# Nanobody mutations against a DUF5615 domain-containing protein

The target is the DUF5615 domain-containing protein from Ginsengibacter hankyongi.

Target sequence: MIMQTFTIVIDVGVGRVIEEWLSQQGYNIIAISKVNPEMTDYDIIQMANKEDAIIITMDKDFGELVFKTHLPHKGILLLRLDDAVSEEKLSAIQNILPDYLAQIQNHFSVYQNGKLRIRNYTNE

Starting nanobody, numbered sequentially along the chain: QVQLVESGGGLVQAGGSLRLSCAASGRTSDIKTMGWFRQAPGKERESVAAIGWSDDFTHYADSVKGRFTISRDNSKNTVYLQMNSLKPEDTAVYYCAATNIDFEFDPEDYDYWGQGTQVTVSS

In silico complex, binder last:
Amino acid sequence: MIMQTFTIVIDVGVGRVIEEWLSQQGYNIIAISKVNPEMTDYDIIQMANKEDAIIITMDKDFGELVFKTHLPHKGILLLRLDDAVSEEKLSAIQNILPDYLAQIQNHFSVYQNGKLRIRNYTNE
Amino acid sequence: QVQLVESGGGLVQAGGSLRLSCAASGRTSDIKTMGWFRQAPGKERESVAAIGWSDDFTHYADSVKGRFTISRDNSKNTVYLQMNSLKPEDTAVYYCAATNIDFEFDPEDYDYWGQGTQVTVSS
């Protein structure tokens, strides 16, 4: 058996249901709501880089920061889910992570309008 | 439905400058990202620059970084491409495009396209 231990940083606003499901799947979860909910987006990226973790967020400010500053990161998944309830957020994650986790690493990815787009250009 | 109209193309000497404009009309509230694309004869359409409609996103192709600047004027529903230090290889038809997807740079994810404006850079 190969133990796969991925660390995922979860930004404020993603939700506890998603945090719990990811933990049940065996991911190592760092929830910003529990570590320090006032961390800046910059500090969250630096922590995720130290932990070799992808970031899951609903805050498009991460995209603005990354594309403006070319800040290196280990992967960011931005969920753009207008007016989504917890069940819809969870369904999106369940459809994305099992199949696309390796492709999301080191890329800025956006899930919006039912489509996952993993950017062809990286911040490398 | 969104309509896009480009203007500002023309003939210019190498080293010169041009400013392209793209006026958007119709249901512009759905737009998330606007982009400039170009297609030279015998080549595939390529991405030049993109800008967020209501955020600070900008992105440039490596071939134009430092020479081209994308900007917007929300009061006029207009996006601009300032092209400086033009080279003969910048010769192409330039297209404005819009998408309802954030942070998008791939032309295949753009839904609305202008008719294009010719830019010709002579040596």

All structures and binding changes here come from a computational model, not from measurement.

1. The binder's Asp102, in CDR3, forms a salt bridge with target Arg80 and rests against target Gln112, with which it makes backbone and side-chain hydrogen bonds. True or false: the D102S variant would outperform the starting design. Prediction: False, it would underperform by a wide margin. The model cannot place the variant reliably. Serine is shorter and uncharged, so it probably cannot maintain this polar network. Asp102 stays.

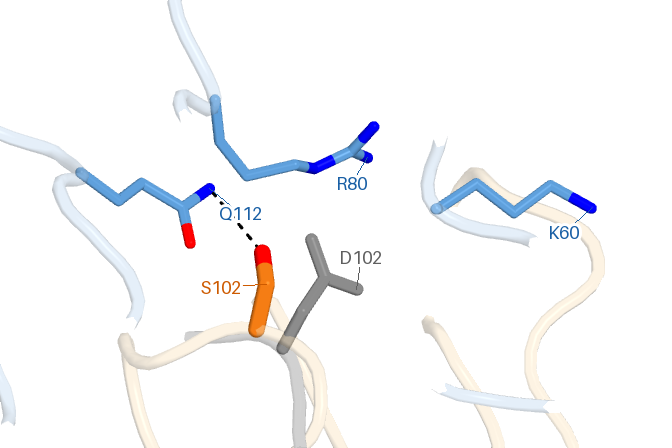
D102S is shown with the old side chain in gray, the new one in orange, and target Lys60, Arg80 and Gln112 in blue. The close-ups each come from a single predicted structure, whose polar contacts are dashed; the text counts only contacts that most of the models share.

2. The binder's His59, in CDR2, lies against target Tyr121. Can I order H59L without worrying about losing binding? Prediction: Yes, binding is expected to hold steady. Leucine contacts target Phe67 instead, and binder Phe103 loses its backbone hydrogen bond to target Arg119. Trading one aromatic neighbor for another seems to bring no net benefit, and the mutation is not kept.

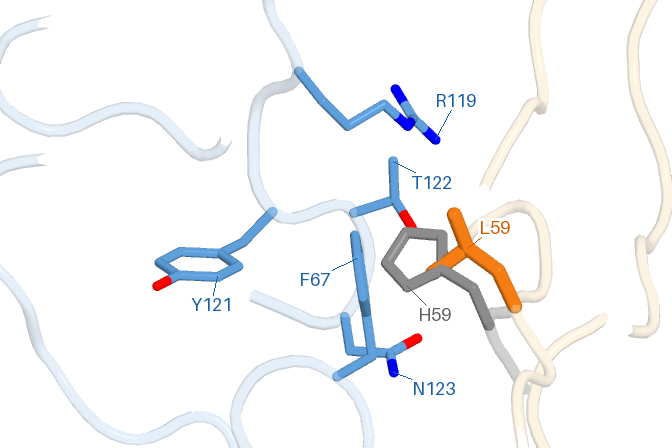
H59L is shown with target Phe67, Arg119, Tyr121, Thr122 and Asn123.

3. The binder's Thr58, in CDR2, only grazes target Phe67. In which direction does T58K push binding? Prediction: Nowhere; modelled binding stays about the same. Lysine makes equally faint contact with Phe67, which suggests that this side chain contributes little to the interface. The starting design remains the best design so far.

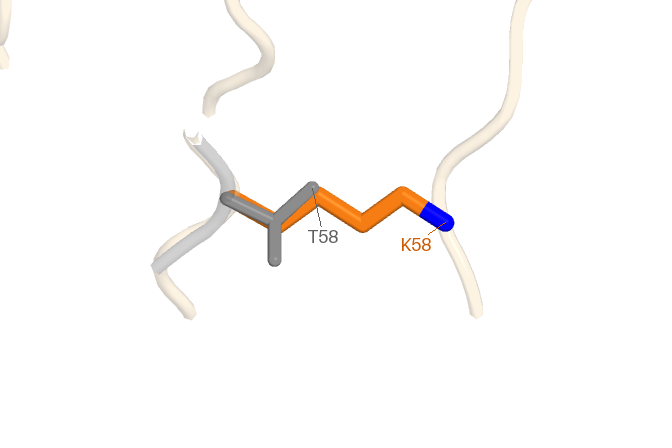
T58K is shown with no target residue close enough to be drawn.

4. The binder's Glu104, in CDR3, forms a salt bridge with Arg117 on a target strand. Is E104W a neutral change as far as binding goes? Prediction: No, it is computed to be detrimental. No trustworthy binding arrangement emerges. Tryptophan removes the charge that pairs with arginine and adds considerable bulk, and either could be responsible. Glu104 stays.

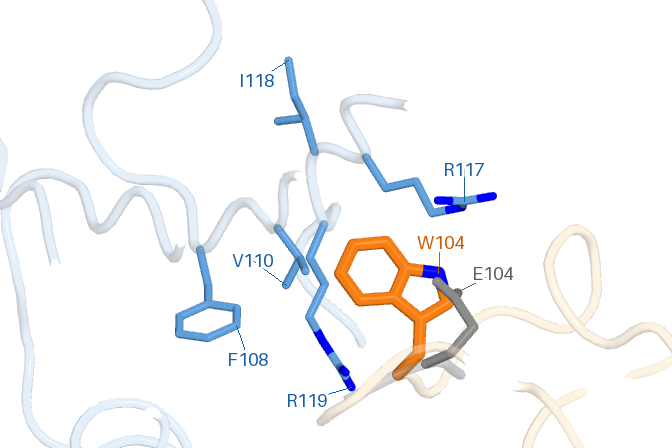
E104W is shown with target Phe108, Val110, Arg117, Ile118 and Arg119.

5. The binder's Phe103, in CDR3, nestles among the target's helical Lys60, Gly63, Glu64 and Phe67 and its strand residues Leu78 and Phe108. It also makes a backbone hydrogen bond to target Arg119. Is it correct to say that F103N outperforms the best design so far? Prediction: Incorrect; its predicted binding is far weaker. The model finds no convincing way to seat it. A small, polar asparagine probably cannot fill the largely hydrophobic pocket that holds the ring. Phe103 stays.

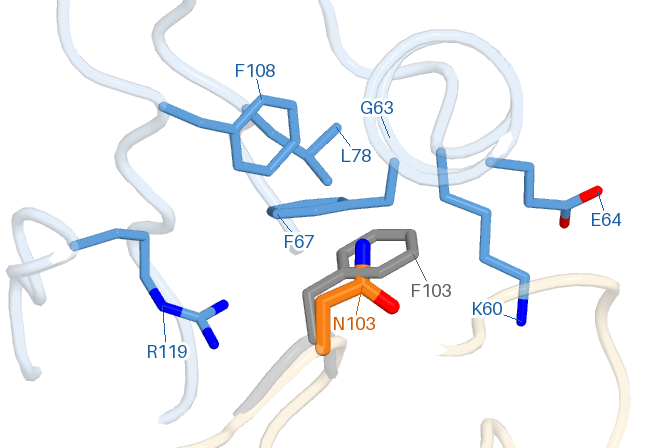
F103N is laid onto the earlier design's pose, with target Lys60, Gly63, Glu64, Phe67, Leu78, Phe108 and Arg119.

6. The binder's Asp109, in CDR3, forms a salt bridge with target Lys115. Is D109K a gain-of-affinity mutation? Prediction: No, it sharply reduces predicted affinity. The variant's position on the target is uncertain. Reversing the charge likely turns attraction into repulsion beside target Lys115 and Arg117. Asp109 stays.

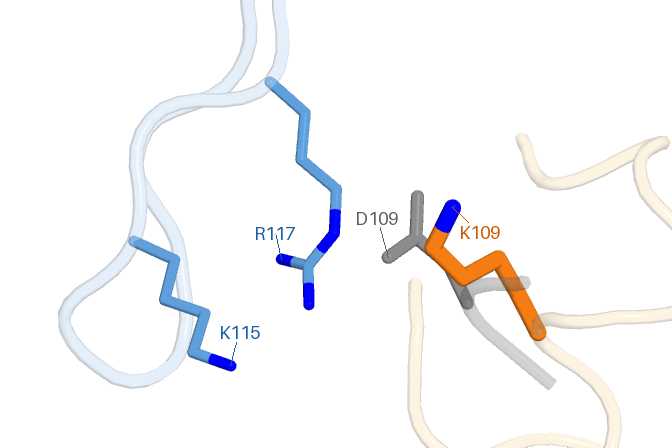
D109K is shown with target Lys115 and Arg117.

7. The binder's Phe57, in CDR2, leans on Phe67 in a target helix. True or false: the F57L variant would outperform the best design so far. Prediction: False, it is expected to bind far less well. The modelled complex is too uncertain to supply new contacts. Leucine is still hydrophobic, so the loss suggests that the reach or flat face of an aromatic ring matters here. Phe57 stays.

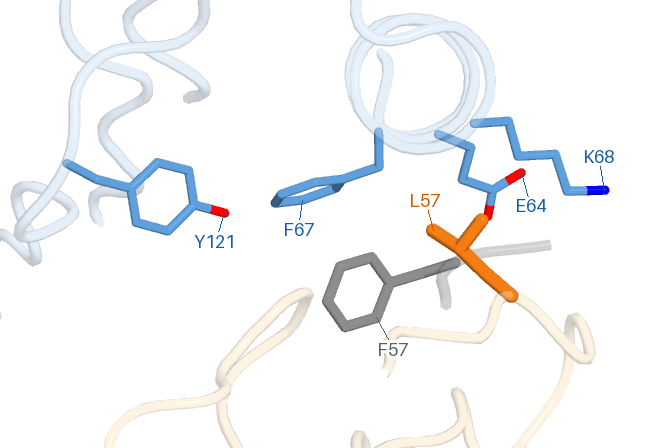
F57L is shown with target Glu64, Phe67, Lys68 and Tyr121.

8. The binder's Ile101, in CDR3, sits against target Arg117. Can I order I101M without worrying about losing binding? Prediction: Yes, binding is expected to improve. Methionine touches the same arginine, so the contacts alone do not explain the gain. Its longer, unbranched side chain may adapt more easily to the arginine's hydrocarbon stem. I101M is carried forward into the best design so far.

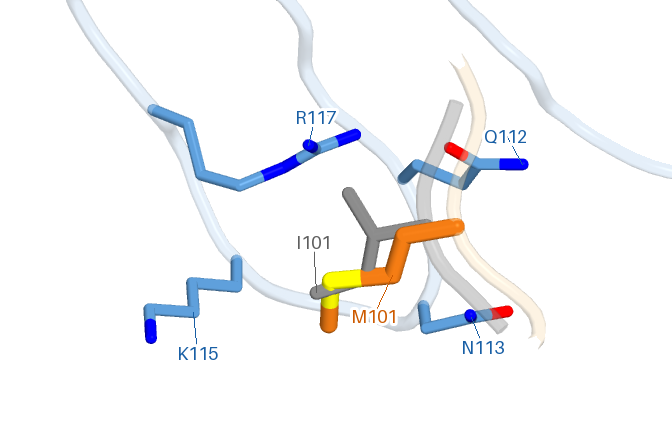
I101M is shown with target Gln112, Asn113, Lys115 and Arg117.

9. In the design carrying Met101, the binder's Phe57 still meets target Phe67. In which direction does F57W push binding? Prediction: Downward, in the model. Tryptophan keeps the Phe67 contact, but CDR3 interactions shift. Binder Asn100 gains a backbone hydrogen bond to target Asn113 and binder Asp109 gains a salt bridge with target Arg117, while binder Asp102 loses a backbone hydrogen bond to that arginine. The larger ring may preserve aromatic packing at the cost of nudging the binder into a poorer fit. Phe57 stays.

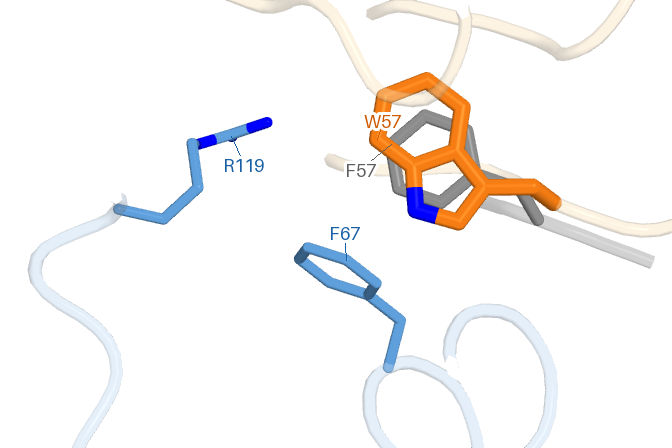
F57W is shown with target Phe67 and Arg119.

10. The binder's Phe103 fills the pocket formed by target Lys60, Gly63, Glu64, Phe67, Leu78 and Phe108, and has a backbone hydrogen bond to target Arg119. Is F103P neutral for binding? Prediction: No, it is computed to be highly detrimental. No dependable complex is found. Like asparagine, proline lacks the large aromatic ring, probably leaving the pocket underfilled, and its constrained backbone may also distort CDR3. The mutation is dropped.

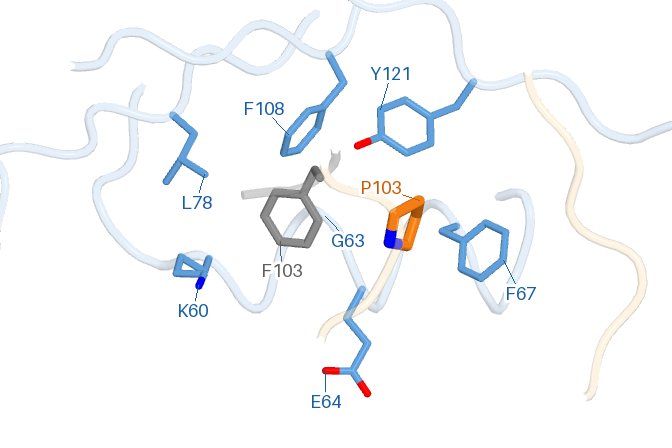
F103P is shown with target Lys60, Gly63, Glu64, Phe67, Leu78, Phe108 and Tyr121.

11. The binder's Asp106, in CDR3, has no consistent contact with the target. Is it correct to say that D106Y outperforms the best design so far? Prediction: Correct; its predicted binding is stronger. Tyrosine lies against target Arg119 and Tyr121. In addition, binder His59 now touches target Glu124, and binder Phe105 gains a backbone hydrogen bond to target Tyr121. The ring appears to turn an idle position into a packing surface and may help settle the target's C-terminal loop. D106Y is carried forward alongside I101M.

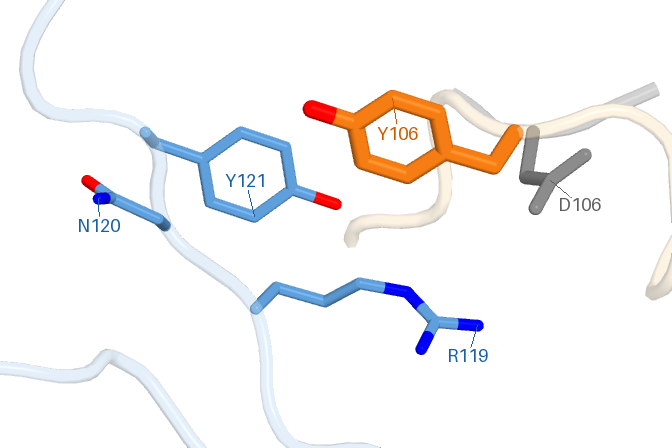
D106Y is shown with target Arg119, Asn120 and Tyr121.

12. The binder's Asp55, in CDR2, touches target Lys60 and Glu64, forming a salt bridge with the lysine while sitting near the glutamate's like charge. Is D55P a gain-of-affinity mutation? Prediction: No, predicted affinity falls steeply. Proline makes no lasting target contact. Binder His59 loses a hydrogen bond to target Glu124, and binder Asp102 loses a salt bridge with target Lys60. Binder Asp56 is no longer near target Glu64, but any relief of repulsion seems outweighed by the lost interactions, perhaps because proline reshapes the loop. Asp55 stays.

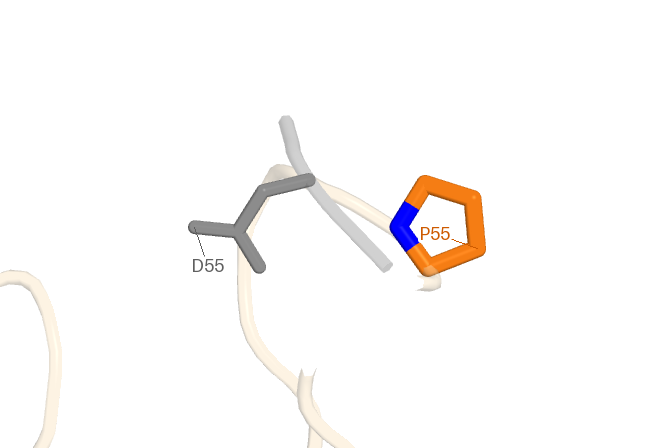
D55P is shown with the old binder laid onto the new pose and no target residue close enough to be drawn.

13. In the best design so far, the binder's Asp109 forms salt bridges with target Lys115 and Arg119 and rests against target Arg117. True or false: the D109G variant would outperform this design. Prediction: False, it is expected to underperform. Glycine merely brushes Arg119. Together with step 6, this suggests that the negative charge is useful in itself, since removing it hurts even when no positive charge is added. Asp109 stays.

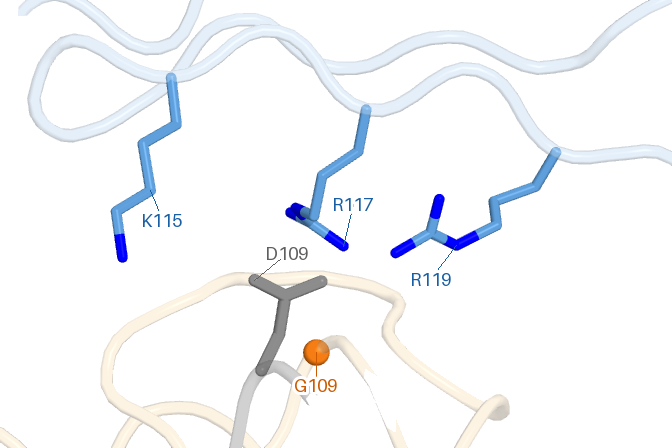
D109G is shown with target Lys115, Arg117 and Arg119.

14. With Tyr106 present, the binder's Met101 contacts target Gln112, Lys115 and Arg117. Can I order the reversion M101I without worrying about losing binding? Prediction: No, binding is expected to drop. Isoleucine reaches only Arg117. This agrees with step 8 and suggests that the flexible methionine covers more of the target's strand surface than a shorter, branched side chain can. Met101 stays.

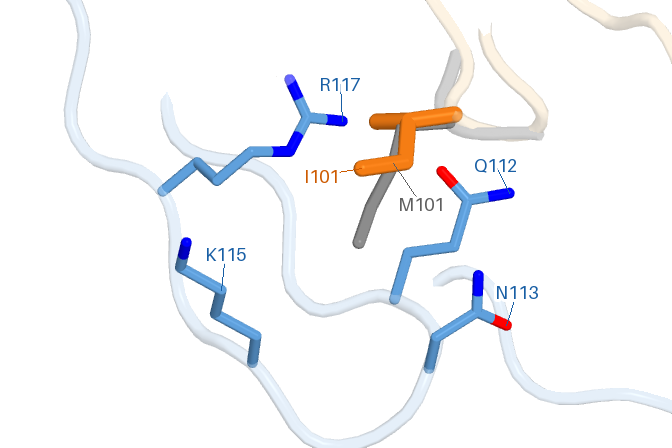
M101I is shown with target Gln112, Asn113, Lys115 and Arg117.

15. The binder's Glu108, in CDR3, makes only glancing contact with target Arg119. In which direction does E108L push binding? Prediction: Neither way; computed binding is about the same. Leucine finds no regular partner on the target. Unlike its neighbor Asp109, this acidic residue seems too peripheral for its charge to matter much. The mutation is not kept.

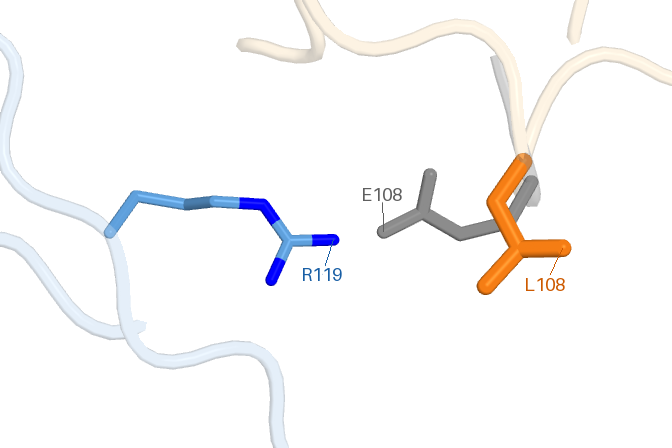
E108L is shown with target Arg119.

16. The binder's Phe57 continues to rest on target Phe67. Is F57I a neutral change for binding? Prediction: No, it is computed to be strongly detrimental. Isoleucine touches target Glu64, Phe67 and Lys68. Binder His59 gains contact with target Phe67 but loses its hydrogen bond to target Glu124. Binder Asp55 stops packing against target Lys60, and binder Asp56 is no longer close to target Glu64. As with leucine, an aliphatic side chain seems a poor substitute for the ring, and touching more residues does not make up for it. Phe57 stays.

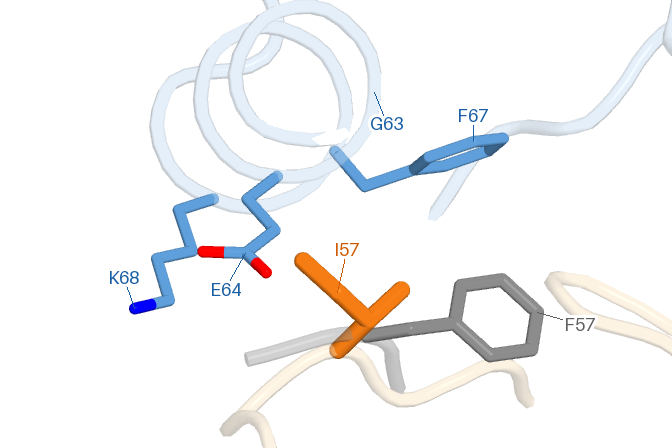
F57I is shown with target Gly63, Glu64, Phe67 and Lys68.

The best design overall carries I101M and D106Y. It is predicted to bind far better than the starting design, although confidence in its modelled interface is only moderate.

Final nanobody: QVQLVESGGGLVQAGGSLRLSCAASGRTSDIKTMGWFRQAPGKERESVAAIGWSDDFTHYADSVKGRFTISRDNSKNTVYLQMNSLKPEDTAVYYCAATNMDFEFYPEDYDYWGQGTQVTVSS

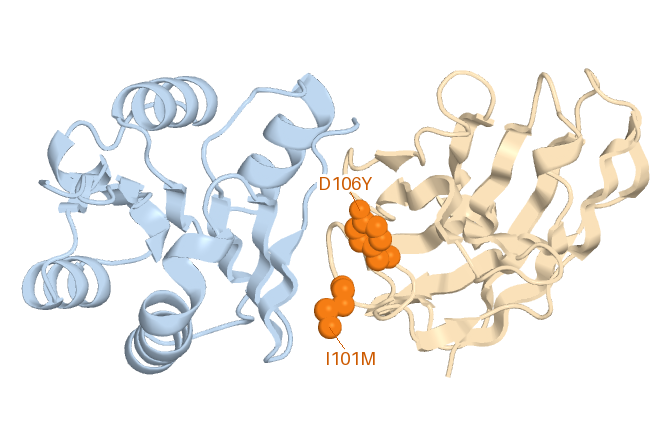
The whole final complex is shown with the target in pale blue, the binder in pale orange, and the side chains introduced by I101M and D106Y as orange spheres.

Against this target, the predictions favor a binder that combines aromatic packing with well-placed negative charges, mostly in CDR3. Binder Phe103 occupies the pocket between the target's helix and strands, while binder Phe57 meets target Phe67. Phenylalanine fares best among the residues tried at both positions. At 57, tryptophan costs predicted binding, and leucine or isoleucine costs much more.

Around these rings, the predictions favor acidic side chains facing the target's basic residues. In the final model, binder Asp55 pairs with target Lys60, Asp102 with target Lys60 and Arg80, Glu104 with target Arg117 and Arg119, and Asp109 with target Lys115 and Arg119. They also favor a flexible methionine at binder position 101, along target Gln112, Lys115 and Arg117, and a tyrosine at 106, against target Arg119 and Tyr121.

The mutations tried at binder positions 58, 59 and 108 make little computed difference. The changes to avoid, according to the predictions, are replacing Phe57 or Phe103, removing or reversing the salt-bridging charges, and placing proline at binder position 55 or 103.